Interviewer: The target is a diguanylate cyclase from Thiodictyon, with this sequence: MLDPRPKVLVVEDNRTNVGILVGLLNEARARALPLAAMMLDIDHFKRVNDQYGHARGDEVLRRVADALRDQTDGRDLCARVGGEEFALLLAVADDSQAAARAERLRRHLAGVVLDTPRGPLSVTVSIGVSALTADCDSLDTLLAQADDRLYTAKRGGRNRVCAGA

The starting minibinder is: SSKLMIVLIMILIAAGRADLMTIDELEWIIGLTEMLIRDLERKIANGQASPEIEEMLKLAKEIYEEYKEEYEKKKRRQ

In silico complex, binder last:
């Protein structure tokens, strides 16, 4: 539990406090950083490869990556971290905002359709979400929570978001 | 852990486009990089040091300086 009261800082008149000021700013910045993590898996991706071949699976991966880029902006980071797994870091301040972003992303990705000789191919995604909070104040914890919630979303039936509260 | 490596890779990829980032975007990614450095230093302090973690920390500090340089350059143009 963090003390919510800001410290009073006197910068101009006290050179011996420069190190303390830098430390306080770094603490406040780290605690105030708007940050959420999402771990995203493409549902049943092995079935896509098995039924449509790896070329079509690669096309699904490219379309998902393109959709993720279209749905993110300059304070968002996105990377593929596994064969069908993606990670995002977003500049959002709380679980409610992060969950809303993830749900919009899930719905958008469900609308992505590839034309194939066997007919239209679409996929869904499962997403685990965590936001930086008073109880989640490190990158390790943030990412571990998102990963645990992704697992929960997959066990809960896939094609869903699992986020805080 | 491997999760912190994911963050490092994402920050590395973004660094290739740092000249296109706004001041607000640079401030955010500098904060993220500081958080990564803190987590890595915490692991070392807690007895979880490894050659991998030390190399990650070195690279994170180098990337941090690159972002700070771009940030200062953009602040000067204002």
């Amino acid at each position: 539990m963090l003390d919510p009261r800001p410290k009073v800082l006197v910068v101009e008149d006290n050179r011996t406090n420069v190190g303390i000021l830098v430390g306080l700013l770094n603490e406040a910045r780290a605690r105030a950083l708007p940050l959420a993590a999402m771990m995203l898996d493409i549902d049943h991706f092995k079935r896509v490869n098995d039924q449509y071949g790896h070329a079509r699976g690669d096309e699904v991966l490219r379309r998902v990556a393109d959709a993720l880029r279209d749905q993110t902006d300059g304070r968002d980071l996105c990377a593929r971290v596994g064969g069908e797994e993606f990670a995002l870091l977003l500049a959002v301040a709380d679980d409610s905002q992060a969950a809303a972003r993830a749900e919009r992303l899930r719905r958008h990705l469900a609308g992505v359709v590839l034309d194939t000789p066997r007919g239209p191919l679409s996929v869904t995604v499962s997403i685990g979400v965590s936001a930086l909070t008073a109880d989640c104040d490190s990158l390790d914890t943030l990412l571990a929570q998102a990963d645990d919630r992704l697992y929960t979303a997959k066990r809960g039936g896939r094609n869903r978001v699992c986020a805080g509260a | 852990s491997s999760k912190l490596m994911i963050v490092l890779i994402m920050i590395l990829i973004a660094a290739g486009r740092a000249d296109l980032m706004t001041i607000d975007e640079l401030e955010w990614i500098i904060g993220l990089t500081e958080m990564l450095i803190r987590d890595l230093e915490r692991k070392i302090a807690n007895g979880q040091a490894s050659p991998e973690i030390e190399e990650m920390l070195k690279l994170a500090k180098e990337i941090y300086e690159e972002y700070k340089e771009e940030y200062e350059k953009k602040k000067r143009r204002q």

Designer: Every structure and change in binding described here is a computed prediction, not a measurement.

Interviewer: Does M35Q in the binder compromise recognition of the target?

Designer: Yes, predicted recognition suffers badly. On helix 2, methionine lies against target L33, L132, S138 and L139. Glutamine keeps only L139 and the pose shifts, costing binder E34 its salt bridge to target R29 and binder D39 its hydrogen bond to the backbone of target D140. A polar amide probably suits this leucine-rich patch poorly.

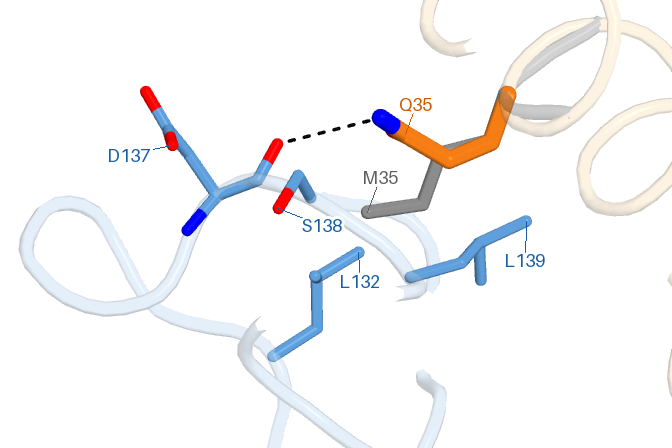
M35Q beside target L132, D137, S138 and L139, with the old binder overlaid on the new pose, the old side chain gray, the new one orange and target residues blue. Each close-up shows one of several predicted models, with close polar atoms joined by dashes; the description keeps to bonds found in a majority of the models.

Interviewer: How does M10Y affect the thermodynamic favourability of binding?

Designer: It is predicted to fall steeply. Methionine on helix 1 nestles among target L77, C78, A79, A87, L88 and L89, whereas the mutant cannot be placed reliably. A rigid ring may not fit where a flexible chain does.

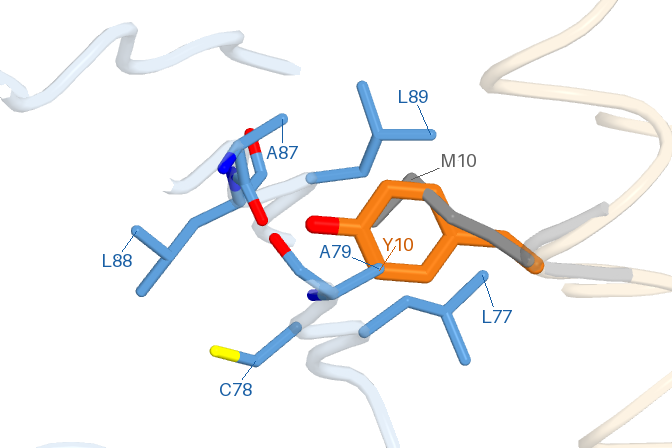
M10Y overlaid on the earlier pose, among target L77, C78, A79, A87, L88 and L89.

Interviewer: Is the D39F mutant a stronger binder than the working design?

Designer: No, it is predicted to be far weaker. Aspartate on helix 2 touches target S138 and L139 and hydrogen-bonds to the backbone of L139 and D140. Phenylalanine's side chain cannot make such bonds, which may be why no dependable pose emerges.

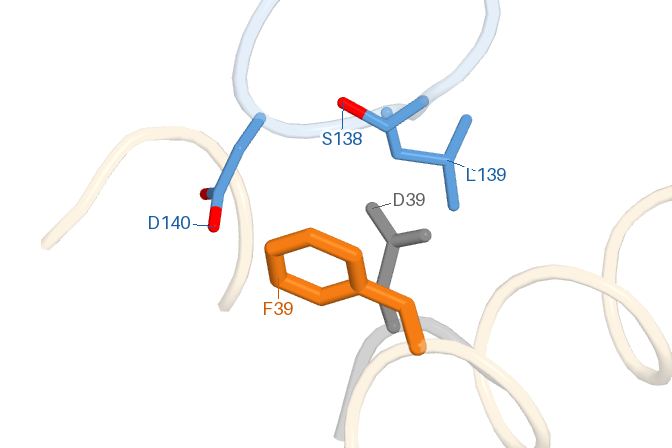
D39F overlaid on the earlier pose, beside target S138, L139 and D140.

Interviewer: Would M35L help or hurt the interaction?

Designer: It helps in the prediction, and this mutant becomes the working design. Leucine keeps methionine's contacts with target L132 and L139 but gives up L33 and S138, so contacts alone don't explain the gain. Taken with the glutamine result, it suggests that hydrophobic character matters here.

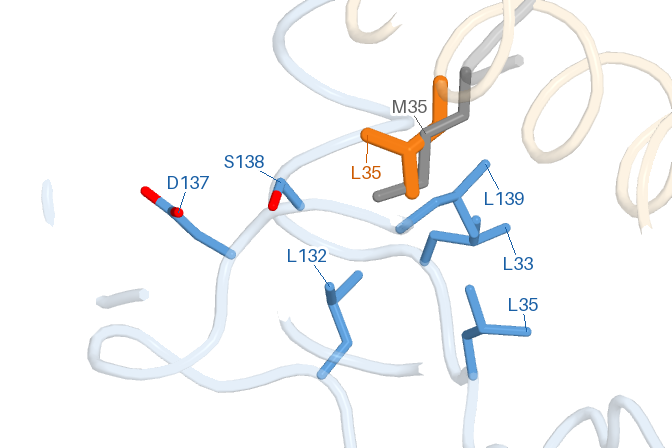
Binder M35L beside target L33, L35, L132, D137, S138 and L139.

Interviewer: How does L36E compare with the working design in affinity?

Designer: Its predicted affinity falls far short. Leucine on helix 2 rests against target L139, while the glutamate mutant has no convincing placement. Burying a charge against that leucine is probably costly.

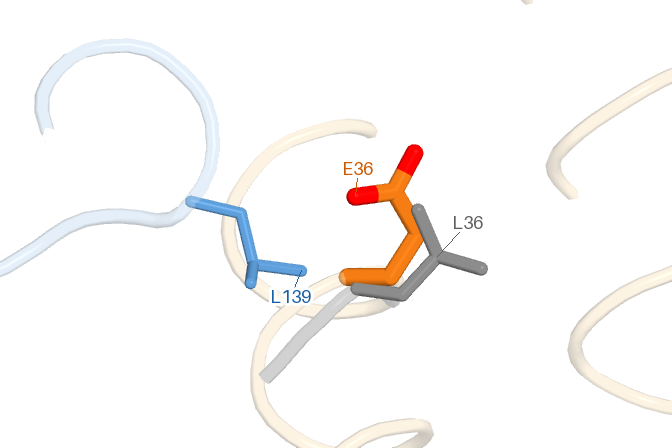
L36E overlaid on the earlier pose, beside target L139.

Interviewer: For binding, is K43L an upgrade or a downgrade?

Designer: Neither; it is modelled as a sideways move, so lysine stays. Its salt bridge from helix 2 to target D140 disappears, and leucine finds no lasting partner. Binder D39 also loses its packing against target L139 and its bond to the D140 backbone. Those contacts appear dispensable.

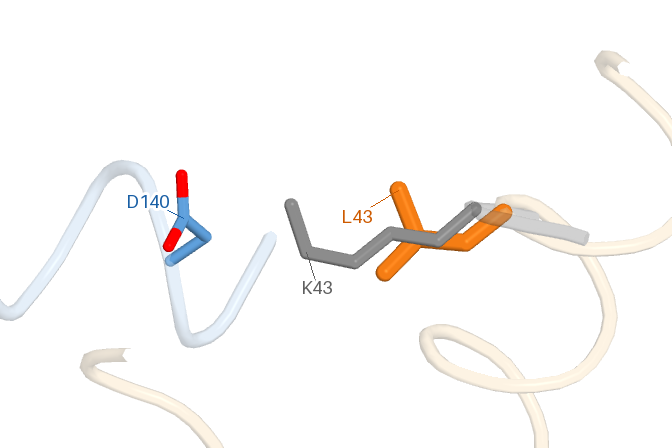
K43L beside target D140.

Interviewer: Does E34A compromise recognition?

Designer: No, predicted recognition improves, and the working design becomes E34A/M35L. This helix 2 glutamate pairs with target R29 in the starting design but has no stable contact once M35L is present. Alanine just grazes target N26. Binder L35 gains contact with target A30, while binder D39 loses its packing against target L139 and its bond to the D140 backbone. Trimming an idle side chain may let the helix settle better.

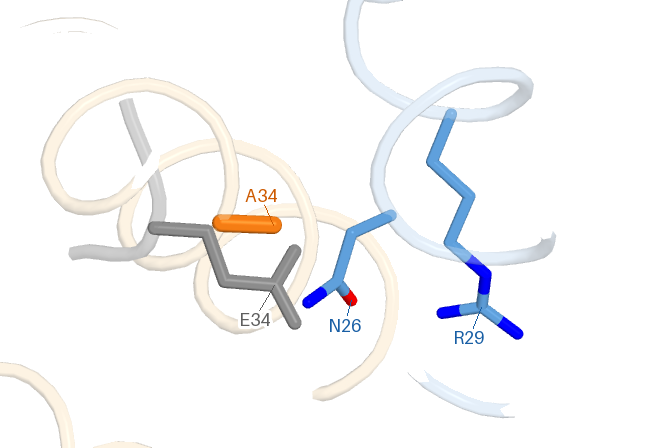
E34A beside target N26 and R29.

Interviewer: What does W28I do to the favourability of binding?

Designer: Computed favourability drops sharply. Tryptophan on helix 2 spreads across target L33, P34, R75, L77, L89, L90 and A91, and hydrogen-bonds to the P34 backbone. With isoleucine, the binder's position is uncertain. It offers neither the broad ring nor its NH, so being hydrophobic is probably not enough.

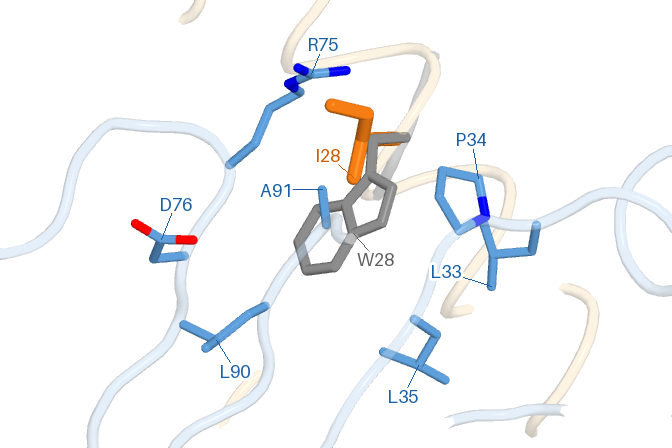
W28I overlaid on the earlier pose, among target L33, P34, L35, R75, D76, L90 and A91.

Interviewer: Does the E25S mutant bind more strongly than the working design?

Designer: No, it is predicted to be equivalent, and glutamate stays. Glutamate on helix 2 leans on target G74 and R75, while serine hydrogen-bonds to the G74 backbone. That looks like an even trade.

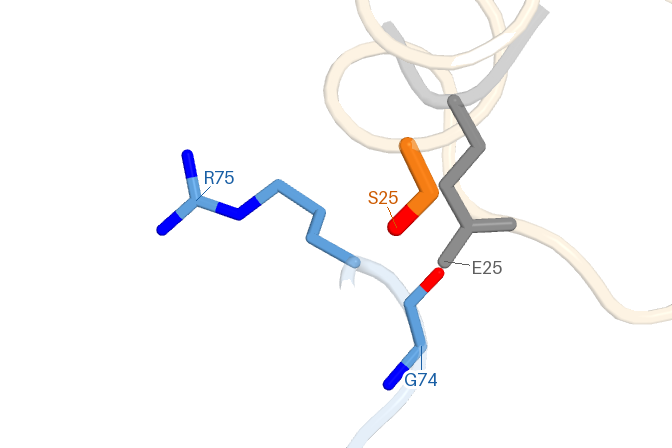
E25S beside target G74 and R75.

Interviewer: Would K3Y help or hurt?

Designer: It is expected to help, making K3Y/E34A/M35L the working design. Lysine on helix 1 touches target L143 and A144, but by now lacks its original salt bridge to target D147. Tyrosine keeps that packing and adds a hydrogen bond to D147. A ring tipped with a hydroxyl plausibly suits a hydrophobic surface edged by an acid.

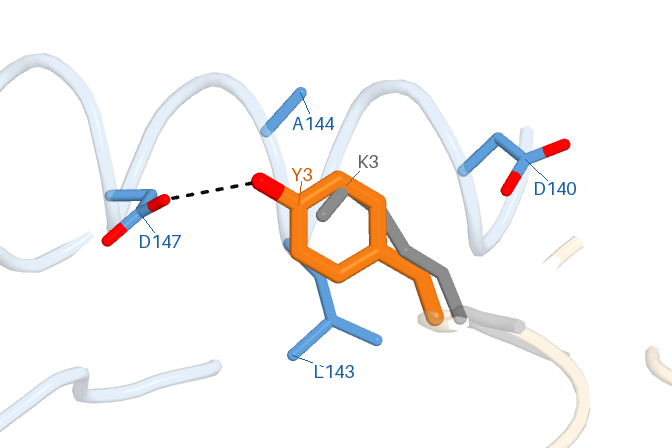
K3Y beside target D140, L143, A144 and D147.

Interviewer: Where does K68R stand against the working design in affinity?

Designer: The predicted affinities match closely, so the replacement is not kept. Neither residue makes a persistent target contact from this spot on helix 3, and the positive charge is conserved.

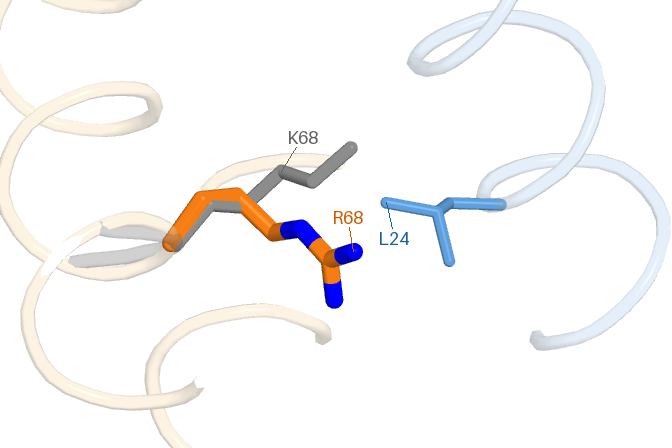
K68R with target L24, the old binder overlaid on the new pose.

Interviewer: With K3Y now in place, is E25S an upgrade or a downgrade?

Designer: Again a sideways move in predicted binding, and again glutamate stays. This time serine only brushes target G74 and R75, where glutamate packs, so that packing seems to contribute little.

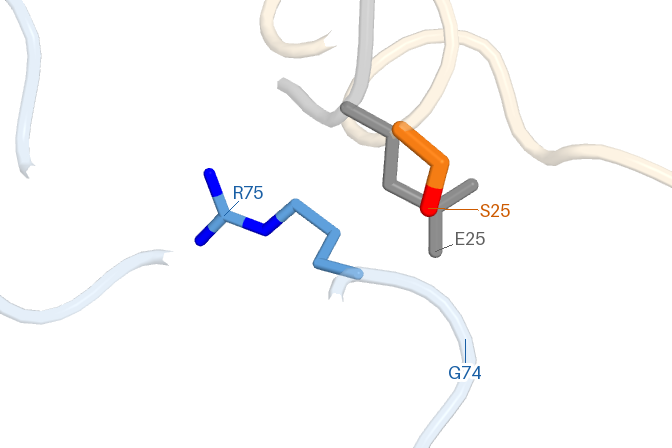
E25S with target G74 and R75.

Interviewer: Does E25L compromise recognition?

Designer: Yes, severely, according to the prediction. Glutamate sits against target G74 and R75, but the leucine mutant has no trustworthy pose. Since serine is tolerated, lost charge alone is an unlikely cause. This site may need something polar, or may reject leucine's branched bulk.

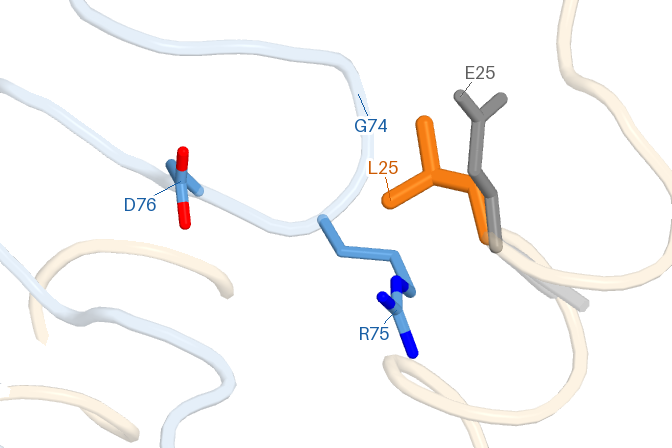
E25L overlaid on the earlier pose, beside target G74, R75 and D76.

Interviewer: How does the favourability of binding respond to E65K?

Designer: It is computed to be essentially unaffected, and the replacement is left out. Neither glutamate nor lysine engages the target steadily from helix 3. Binder W28 picks up a contact with target L35, to no evident benefit.

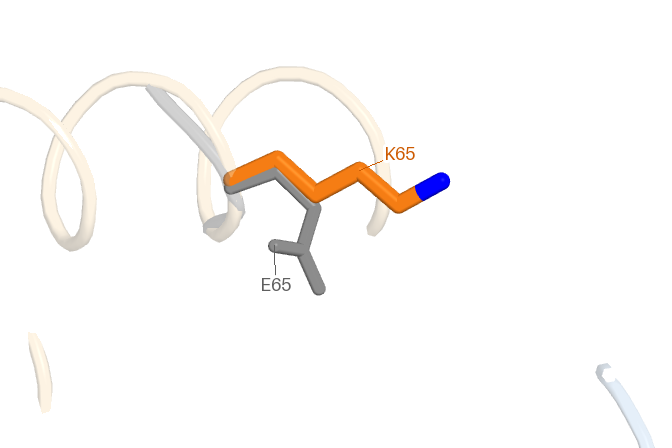
E65K with the old binder overlaid on the new pose and no target residue near enough to draw.

Interviewer: Is the V7L mutant a stronger binder than the working design?

Designer: No, it is predicted to be weaker, so valine stays. From helix 1, valine meets target L89 and L139, and leucine reaches L143 as well. Binder L32, however, trades target L89 for L33, and binder L35 loses target L132. The larger side chain may disturb its neighbours' packing.

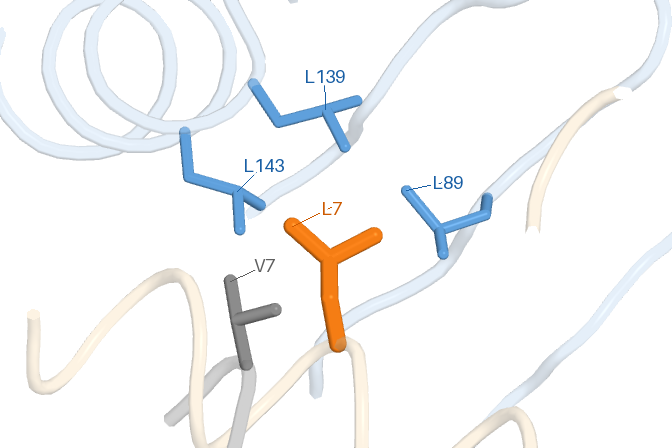
V7L beside target L89, L139 and L143.

Interviewer: Does L59Q help or hurt the interaction?

Designer: Neither, really, in the model, and leucine is retained. This helix 3 position has no consistent target contact with either residue. Binder W28 again adds target L35 without a clear effect.

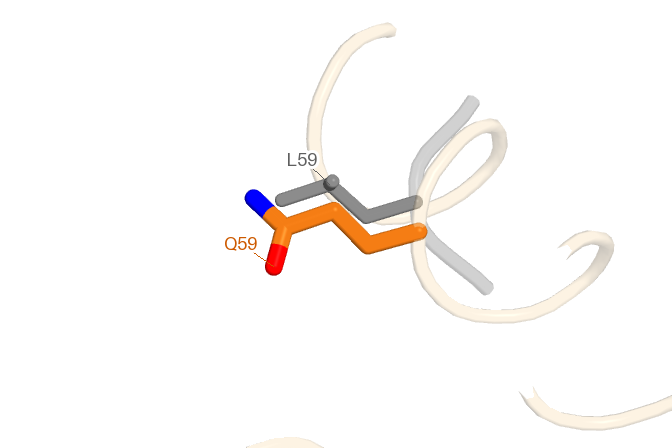
L59Q, with no target residue close enough to show.

Interviewer: How does the affinity of D24P compare with that of the working design?

Designer: It is predicted to be about the same, so aspartate remains. Both residues only skim target R75. Proline often disrupts helices, but is probably tolerated because it sits near the start of helix 2.

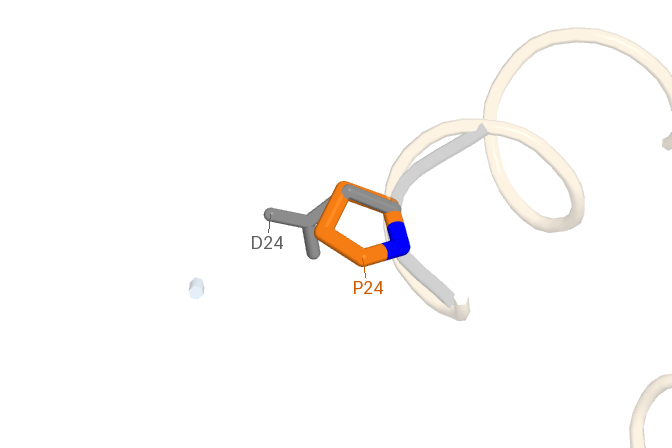
D24P with the old binder overlaid on the new pose and no target residue within drawing range.

Interviewer: Which design comes out best overall?

Designer: K3Y/E34A/M35L, which is predicted to bind far better than the starting design and has a confidently modelled interface. Its sequence is: SSYLMIVLIMILIAAGRADLMTIDELEWIIGLTALLIRDLERKIANGQASPEIEEMLKLAKEIYEEYKEEYEKKKRRQ

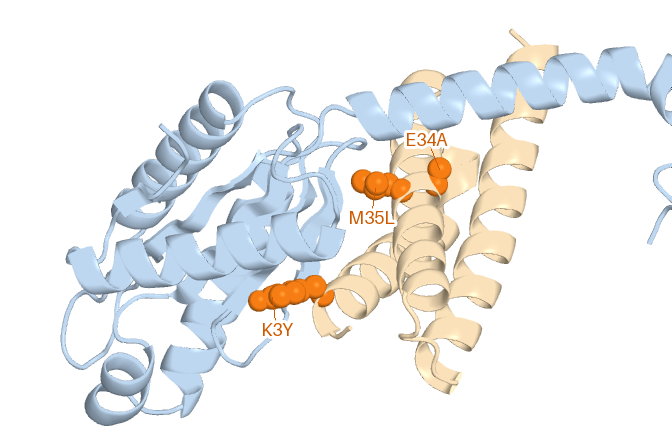
The whole final complex, with the target pale blue, the binder pale orange and the K3Y/E34A/M35L side chains as orange spheres.

Interviewer: What does this target want from a binder?

Designer: The predictions favour a closely fitted hydrophobic face on helices 1 and 2. Flexible M10 and broad, hydrogen-bonding W28 on the binder cover the region around target L77 and L89. Binder V7, L35 and L36 gather around target L139, with valine preferred to leucine at 7, and leucine to methionine at 35.

Around that core, they favour binder Y3 bonding to target D147, binder D39 bonding to the backbone of target L139, a small alanine at binder position 34, and polar glutamate or serine at 25. The replacements tried at binder positions 24, 43, 59, 65 and 68 matter little.

They argue against putting polarity or charge in the binder's core, as with Q35 or E36, adding bulk at 7 or 10, shrinking W28, or placing large hydrophobic side chains at 25 or 39.